# Editing a minibinder against the flagellar chaperone FliS

The target was the flagellar secretion chaperone FliS from Pseudomonadota.

Target sequence: MALKGINAYKKGNLKQDVASADPHKITLMLMQGALDRMAYGKGCIERRDFEGKSDHLSRVSAILMNLRDTLDLDIGSEVSQNLFNLYDYMIQRVTDANIQNDLNIMDEVINLLLPIKTAWASIPEDAKQQAYEAQRQKRTAVV

Starting binder sequence: PSEKIRKRYEKLEEKLKKENQQIYLALLAYYMYFFTLGGSSAFSDEELEKELDEFIAKYGISKKV

In silico complex, binder last:
């Protein structure tokens, strides 16, 4: 059924697409989006929709590159380097899955990304509010 | 955050990398949040210790005696 009579929903949806400034929520949406597209890509392979598969997996690669490139390696911690290398590995495996149409490689990437996303989603709400407010105050006070 | 609490997270990361990949991956997400994206100045050492203790309890991580 077409939603002809609900123009307010369309305008509200566009406004919501631009409004978020919460880095935690943005990162969670990226991780969930990558996982969703891995699932969609698997379905595309199963029904031999290779154009749709390539579209979804290309977006997964772009999301993973964004997650990798936002890591602060200037801290120089071994943990940050390990996570960078892990994202880099996942990007390579998504490319391999895309070329080979290999569902097992896609499952490998899902099994690496899903525990990260699940833990990210479970970070306590009070900690998220504290960090968000501190970041806003820091930017407002300086420039 | 202090070097002391950062090293505690790193020590647990090294342990989990050898013992349980899924929990290891979960810790990487917590580290990324509390030490990079969430803002290293947003949390005191006491708060970071509390969050790590809660992580350990949530995932049932045992320490060898």
């Amino acid at each position: 059924m077409a939603l002809k009579g609900i123009n307010a929903y369309k305008k509200g949806n566009l406004k919501q697409d631009v409004a978020s400034a919460d880095p935690h929520k943005i990162t969670l949406m990226l991780m969930q989006g990558a996982l969703d597209r891995m699932a969609y890509g698997k379905g595309c392979i199963e029904r031999r929709d290779f154009e749709g598969k390539s579209d979804h997996l290309s977006r997964v690669s772009a999301i993973l590159m964004n997650l990798r490139d936002t890591l602060d390696l200037d801290i120089g911690s071994e943990v940050s380097q390990n996570l960078f290398n892990l994202y880099d590995y996942m990007i390579q495996r998504v490319t391999d899955a895309n070329i080979q149409n290999d569902l097992n490689i896609m499952d490998e990437v899902i099994n690496l990304l899903l525990p990260i996303k699940t833990a990210w989603a479970s970070i306590p709400e009070d900690a998220k509010q504290q960090a968000y407010e501190a970041q806003r105050q820091k930017r407002t006070a300086v420039v | 955050p202090s070097e002391k609490i950062r090293k505690r997270y790193e020590k647990l990361e090294e342990k989990l990398k050898k013992e349980n990949q899924q929990i290891y991956l979960a810790l990487l997400a917590y580290y990324m949040y509390f030490f990079t994206l969430g803002g290293s100045s947003a949390f005191s050492d006491e708060e970071l210790e509390k969050e790590l203790d809660e992580f350990i309890a949530k995932y049932g991580i045992s320490k060898k005696v």

Every structure and effect on binding below came from prediction, so these are presumably reasonable guesses rather than measurements.

## 1. Design with p.Leu28Phe

The edit p.Leu28Phe was predicted to render the binder far less potent than the starting design, which remained the current lead. Leu28, in binder helix 2, had rested against target Leu83, and phenylalanine left no reliable binding pose. The rigid ring may have been too bulky there.

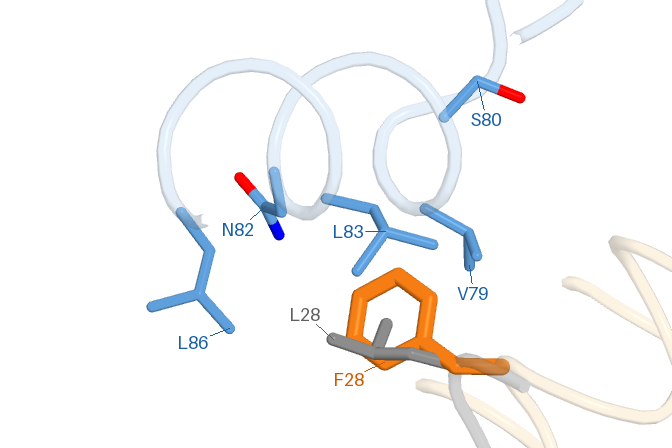
Binder p.Leu28Phe near target Val79, Leu83 and Leu86, with the old side chain gray, the new one orange and target residues blue. Dashes in these pictures mark polar contacts in a single prediction; the text goes by what most predictions agree on, which may be fewer bonds.

## 2. Design with p.Leu25Tyr

Carrying p.Leu25Tyr, the binder was probably far weaker than the current lead. Leu25, also in helix 2, had nestled against target Leu112, Pro115 and Ile116. No convincing complex emerged with tyrosine, suggesting that this greasy patch had little room for a larger, polar-tipped ring.

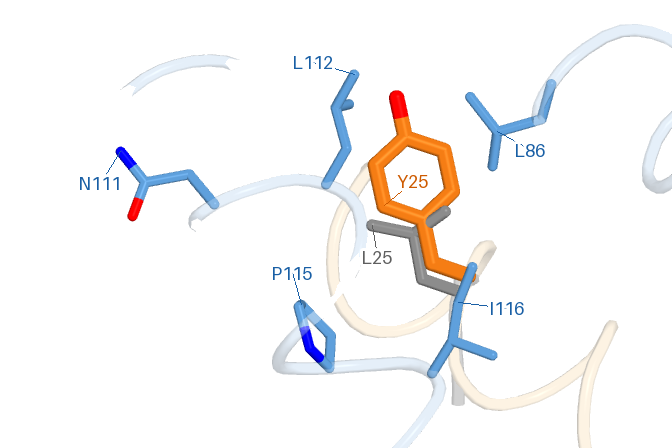
Binder p.Leu25Tyr near target Leu112, Pro115 and Ile116.

## 3. Design with p.Leu28Val, p.Phe43Ile and p.Glu51Lys

Introduced together, p.Leu28Val, p.Phe43Ile and p.Glu51Lys gave a predicted affinity that was severely compromised. The binder's Leu28 had touched target Leu83, and its loop residue Phe43 had covered target Ala127, Gln130 and Ala131. Smaller side chains could have loosened both contacts, outweighing any benefit of a positive charge near target Asp126. With the pose uncertain, no single edit could be blamed.

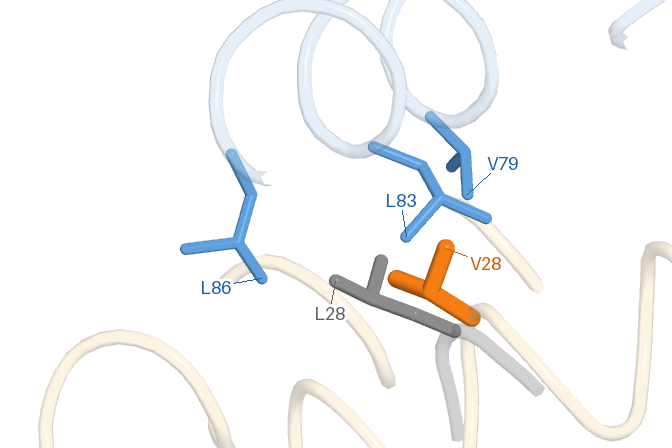
Binder p.Leu28Val, overlaid on the earlier pose, near target Val79, Leu83 and Leu86.

## 4. Design with p.Ala42Tyr and p.Lys58Leu

The edits p.Ala42Tyr and p.Lys58Leu made the binder much less potent in the prediction, with no trustworthy pose. Binder loop residue Ala42 had lain against target Ala131, its backbone hydrogen-bonded to target Gln130, while Lys58 in binder helix 3 had bonded to target Ser122. Crowding at the loop or loss of the lysine's bond might have contributed.

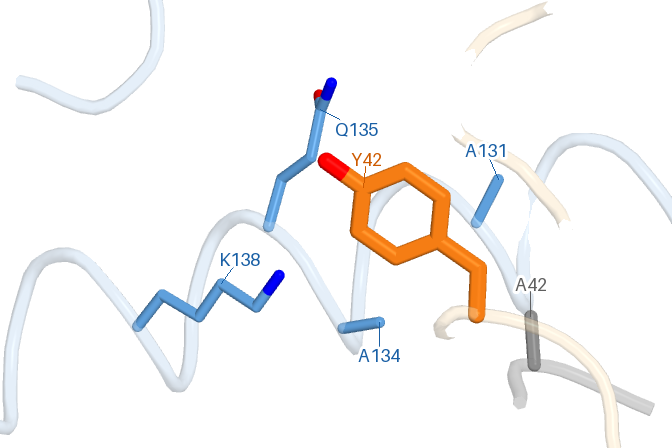
Binder p.Ala42Tyr near target Ala131, Ala134 and Gln135.

## 5. Design with p.Gln21His, p.Ala29Lys and p.Leu37Tyr

With p.Gln21His, p.Ala29Lys and p.Leu37Tyr, the binder was probably much weaker than the current lead and could not be placed reliably. Along binder helix 2, Gln21 had grazed target Leu112, Ala29 had fitted against target Ile116, Ala119 and Trp120, and Leu37 had met target Pro23 and Trp120. A long, charged lysine in alanine's nonpolar niche was a plausible culprit, though it was not tested alone.

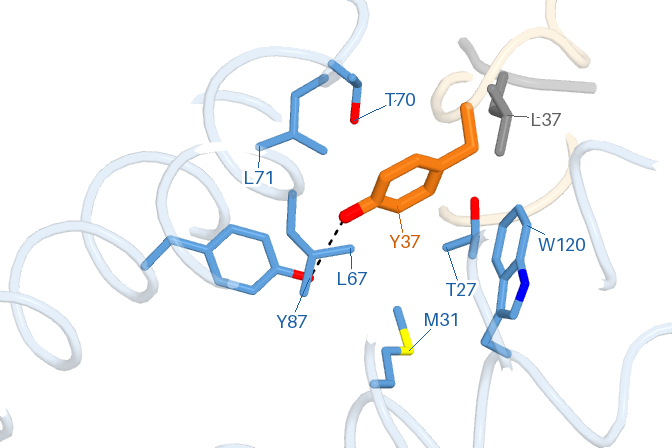
Binder p.Leu37Tyr near target Thr27, Thr70, Leu71 and Trp120.

## 6. Design with p.Glu13Arg, p.Glu51Asp and p.Glu54Leu

Combining p.Glu13Arg, p.Glu51Asp and p.Glu54Leu sharply compromised the predicted affinity and left the pose unresolved. Glu13 in binder helix 1 had touched target Val79 and hydrogen-bonded to target Asn82, despite the nearby negative charge of target Glu78. In binder helix 3, aspartate kept position 51 negative, like neighbouring target Asp126, and Glu54 had no stable contact to lose. These contacts did not explain so large a drop.

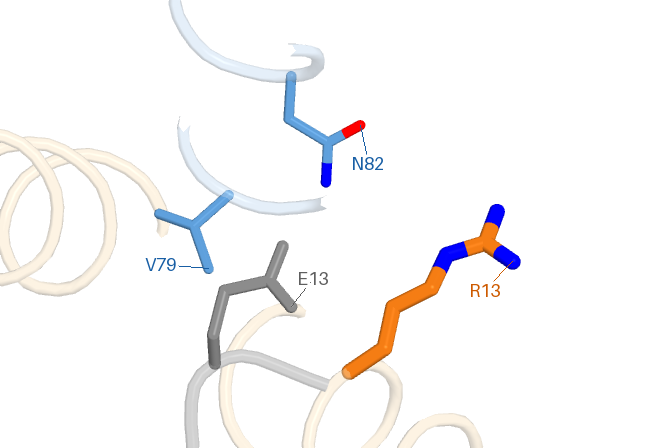
Binder p.Glu13Arg, overlaid on the earlier pose, near target Val79 and Asn82.

## 7. Design with p.Glu51Tyr

The edit p.Glu51Tyr was predicted to render the binder more potent, and this design became the current lead. Glutamate had put a negative charge beside target Asp126. Tyrosine instead packed against target Pro124, Asp126 and Ala127, and hydrogen-bonded to Asp126 and the Ala127 backbone. Exchanging repulsion for packing and bonding likely explained the gain, even though binder Lys58 lost its bond to target Ser122.

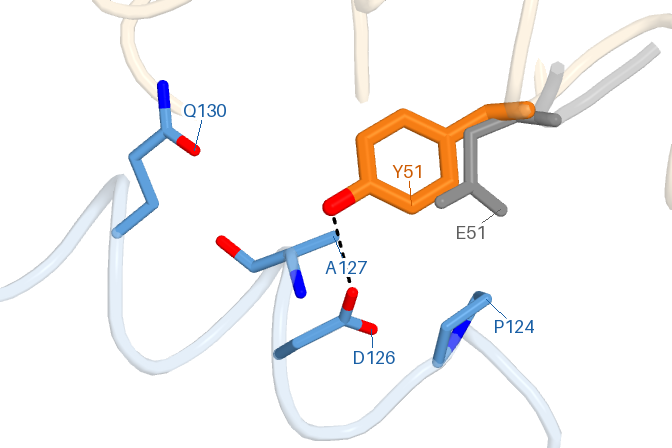
Binder p.Glu51Tyr near target Pro124, Asp126 and Ala127.

## 8. Design with p.Glu47Lys

Carrying p.Glu47Lys, the binder was probably about as strong as the current lead, so the edit was not kept. Glu47 in binder helix 3 had hydrogen-bonded to target Gln130, whereas lysine only brushed that residue and target Asp126. Binder Lys58 regained its bond to target Ser122, perhaps offsetting the loss.

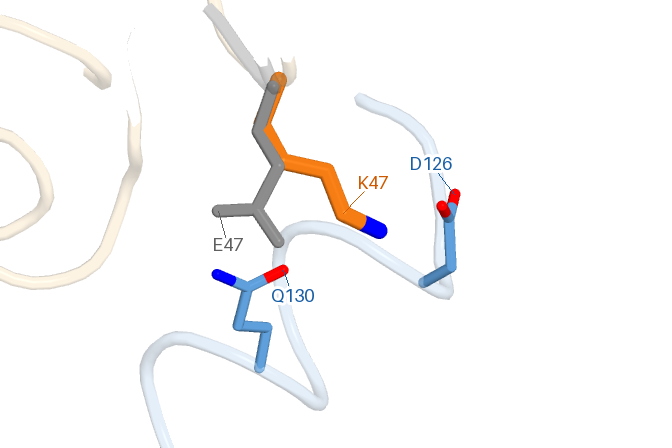
Binder p.Glu47Lys near target Asp126 and Gln130.

## 9. Design with p.Arg6Asn and p.Leu37Phe

Introduced together, p.Arg6Asn and p.Leu37Phe gave a predicted affinity that was roughly conserved, and neither was retained. In binder helix 1, Arg6 had lacked a steady partner, and asparagine merely grazed target Ser77. Binder Phe37 kept leucine's contact with target Trp120 and added Pro23, Thr27 and Thr70. However, binder Glu10 and Glu13 now lay near the like-charged target Glu78, possibly cancelling any benefit.

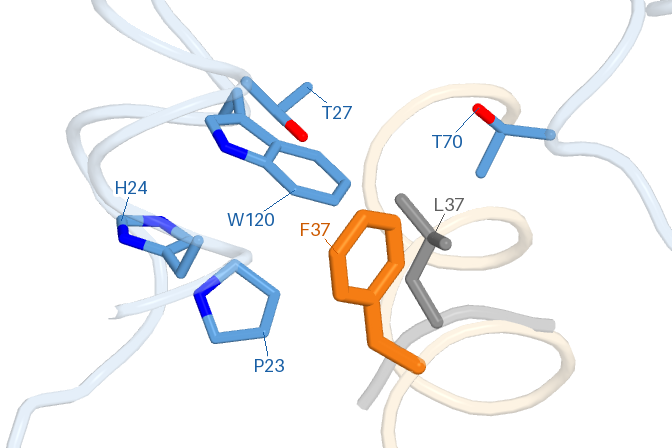
Binder p.Leu37Phe near target Pro23, Thr27, Thr70 and Trp120.

## 10. Design with p.Leu37Lys and p.Glu54Lys

The edits p.Leu37Lys and p.Glu54Lys left the modelled potency about equal, and the current lead stood. Binder position 37 traded target Trp120 for target Asp72, which it met through packing and a backbone hydrogen bond. Binder position 54 stayed marginal, near target Pro124. Position 37 thus seemed adaptable, with both nonpolar and acidic partners available.

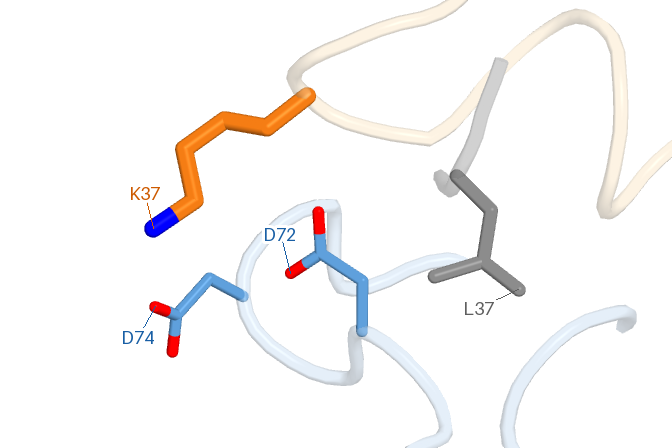
Binder p.Leu37Lys near target Asp72 and Asp74, with the old binder overlaid on the new pose.

## 11. Design with p.Ala29Arg

With p.Ala29Arg, the binder was probably far weaker than the current lead, and no credible pose remained. Binder Ala29 had sat against target Ile116, Ala119 and Trp120. This single edit echoed the lysine in design 5, suggesting that the niche could not accommodate a long, charged side chain.

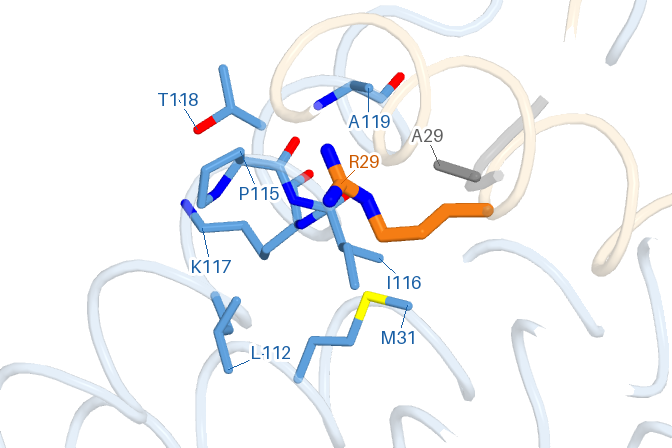
Binder p.Ala29Arg, overlaid on the earlier pose, near target Pro115, Ile116 and Ala119.

## 12. Design with p.Gln22Glu, p.Met32Glu and p.Gly38Ala

Together, p.Gln22Glu, p.Met32Glu and p.Gly38Ala improved the predicted affinity, and all were carried into the current lead. Binder Glu22 settled against target Pro115, which glutamine had only skimmed. Binder Glu32 preserved methionine's packing on target Leu71, Leu83 and Trp120 and added a hydrogen bond to target Ser80, which may have eased the cost of a charge in greasy surroundings.

Binder Ala38 made little contact, but alanine generally steadies a helix better than glycine. Elsewhere, binder Arg6, Glu10 and Tyr31 gained hydrogen bonds to the target loop spanning Ile75 to Ser77. The credit could not be divided among the edits.

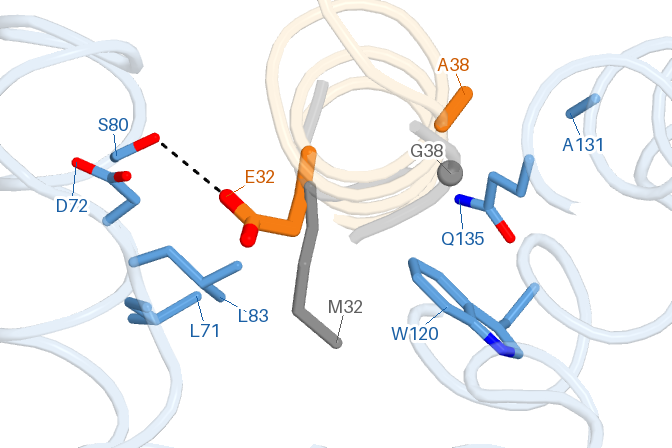
Binder p.Met32Glu and p.Gly38Ala near target Leu71, Ser80, Leu83, Trp120, Ala131 and Gln135.

## 13. Design with p.Tyr33Phe

The edit p.Tyr33Phe was predicted to leave the binder about equally potent, and was not adopted. In binder helix 2, phenylalanine kept tyrosine's packing on target His24, Trp120, Ile123 and Lys128, and also reached Ala127 and Ala131. The hydroxyl therefore appeared dispensable.

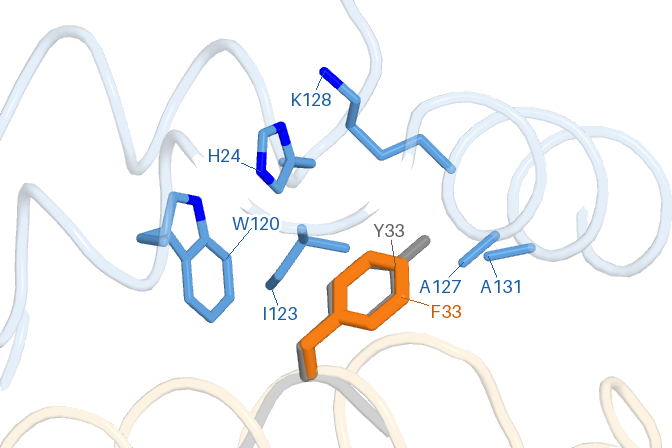
Binder p.Tyr33Phe near target His24, Trp120, Ile123 and Lys128.

## 14. Design with p.Glu13Ile and p.Phe43Tyr

Carrying p.Glu13Ile and p.Phe43Tyr, the binder was probably stronger, and it became the current lead. Binder Ile13 gave up the bond to target Asn82 but offered target Val79 a nonpolar partner. Binder Tyr43 still packed on target Ala127 and Gln130, losing Ala131 but gaining a hydrogen bond to the Ala127 backbone.

Elsewhere, binder Tyr30 bonded to the backbone of target Ser122, while binder Glu10 and Tyr31 lost their recent bonds and binder Leu28 lost its packing on target Leu83. Either edit, or both, could have supplied the gain.

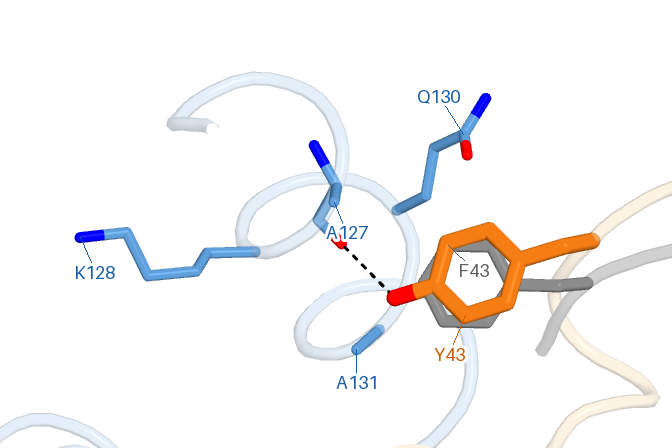
Binder p.Phe43Tyr near target Ala127, Gln130 and Ala131.

## 15. Design with p.Tyr51Phe

Introduced into the binder, p.Tyr51Phe gave a predicted affinity that was compromised, so tyrosine stayed. Phenylalanine touched only target Ala127, losing the packing on Pro124 and Asp126 and the hydrogen bonds to Asp126 and Ala127. Binder Tyr30 and Glu47 lost their bonds too. Unlike at position 33, the hydroxyl here seemed to anchor the ring.

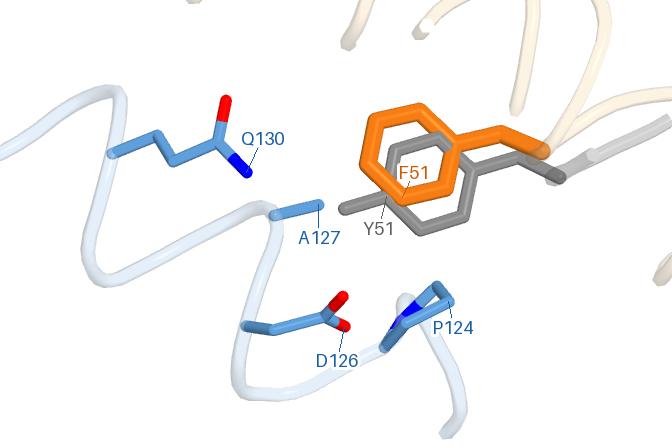
Binder p.Tyr51Phe near target Pro124, Asp126 and Ala127.

## 16. Design with p.Arg6Phe, p.Lys17Glu and p.Phe35Trp

The edits p.Arg6Phe, p.Lys17Glu and p.Phe35Trp rendered the binder less potent in the prediction and were discarded. Binder Phe6 leaned on target Ser77 but could not replace arginine's hydrogen bond to the backbone of target Ile75. Binder Glu17 lost lysine's faint contact with target Asn82, and binder Trp35, like phenylalanine, scarcely reached Ile75. Binder Thr36 also slipped off Ile75, so a looser hold on this target loop was one possible cause.

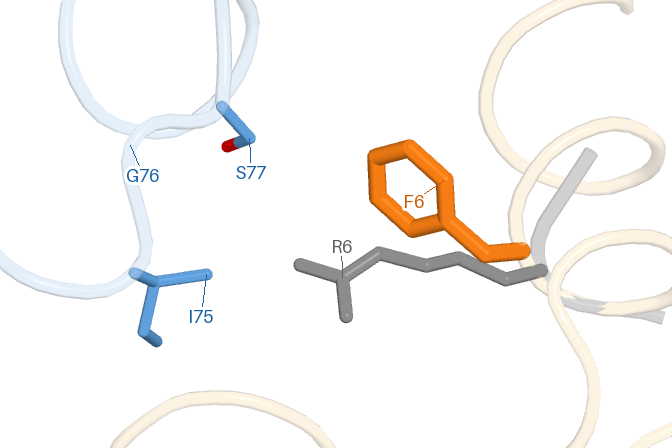
Binder p.Arg6Phe near target Ile75, Gly76 and Ser77.

## 17. Design with p.Glu22Val

With p.Glu22Val, the binder was probably little different in strength from the current lead, which was retained. Valine rested on target Pro115 as glutamate had, suggesting that this contact did not depend on charge.

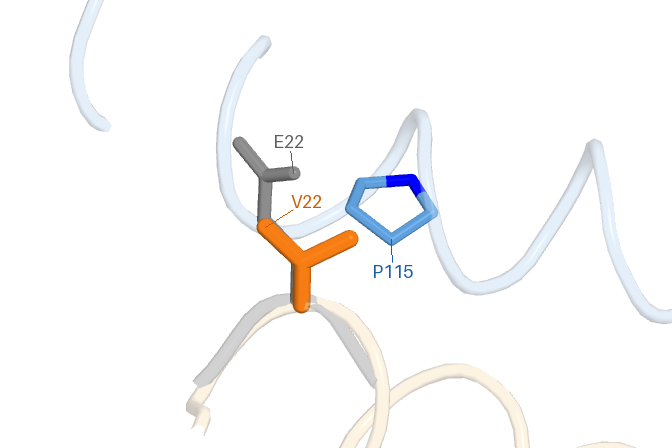
Binder p.Glu22Val near target Pro115.

## 18. Design with p.Glu22Asp, p.Tyr33Ser and p.Ala42Ser

Introduced together, p.Glu22Asp, p.Tyr33Ser and p.Ala42Ser lowered the predicted affinity and were not kept. Binder Asp22 still met target Pro115, and binder Ser42 lost only glancing contacts. Binder Ser33 hydrogen-bonded to target His24 and touched Trp120, but no longer packed on His24, Ile123 or Lys128. Binder Arg6, Tyr30 and Glu32 also lost hydrogen bonds. Removing the ring was the likeliest cause, although that edit was not isolated.

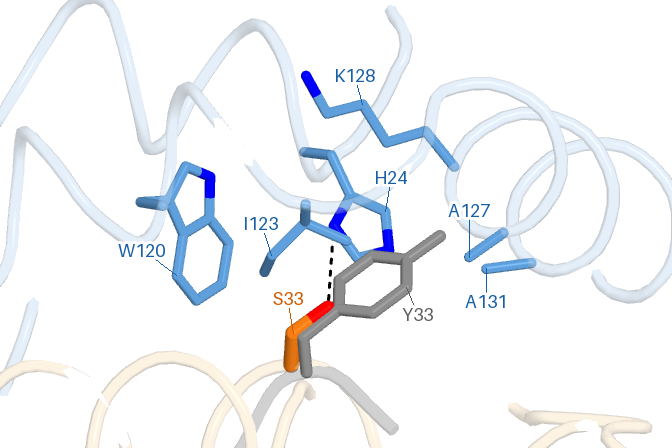
Binder p.Tyr33Ser near target His24, Trp120, Ile123 and Lys128.

## What the predictions favored

Design 14 was the best overall, with a confidently modelled interface and far better predicted binding than the start. It carried p.Glu13Ile, p.Gln22Glu, p.Met32Glu, p.Gly38Ala, p.Phe43Tyr and p.Glu51Tyr.

Final binder sequence: PSEKIRKRYEKLIEKLKKENQEIYLALLAYYEYFFTLAGSSAYSDEELEKYLDEFIAKYGISKKV

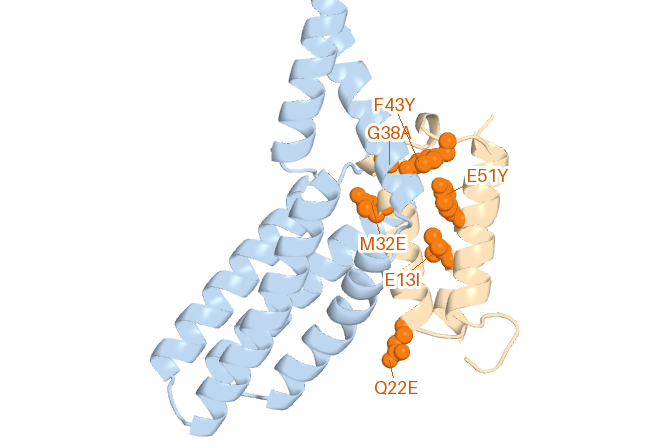
The final complex, with the target pale blue, the binder pale orange and side chains that differ from the start as orange spheres.

Binder helix 2 carried the core of the interface. The predictions favored leucine at 25 against target Leu112, Pro115 and Ile116, leucine at 28, a small residue at 29 beside target Ile116, and an aromatic ring at 33 against target Trp120 and Ile123. Glutamate at 32 was accommodated with target Ser80 as a bonding partner, while positions 22 and 37 tolerated varied chemistry.

Around that core, the clearest preference was tyrosine at binder position 51, bonding to target Asp126 and Ala127, with binder Lys50 forming a salt bridge to Asp126. Ile13 against target Val79 and Tyr43 against target Ala127 were favored as a pair, and binder Arg6 held the backbone of target Ile75.

The changes to avoid, by these predictions, were aromatic rings at binder positions 25 and 28, long charged side chains at 29, and an acid or a ring without its hydroxyl at 51. Shrinking position 33 also looked risky.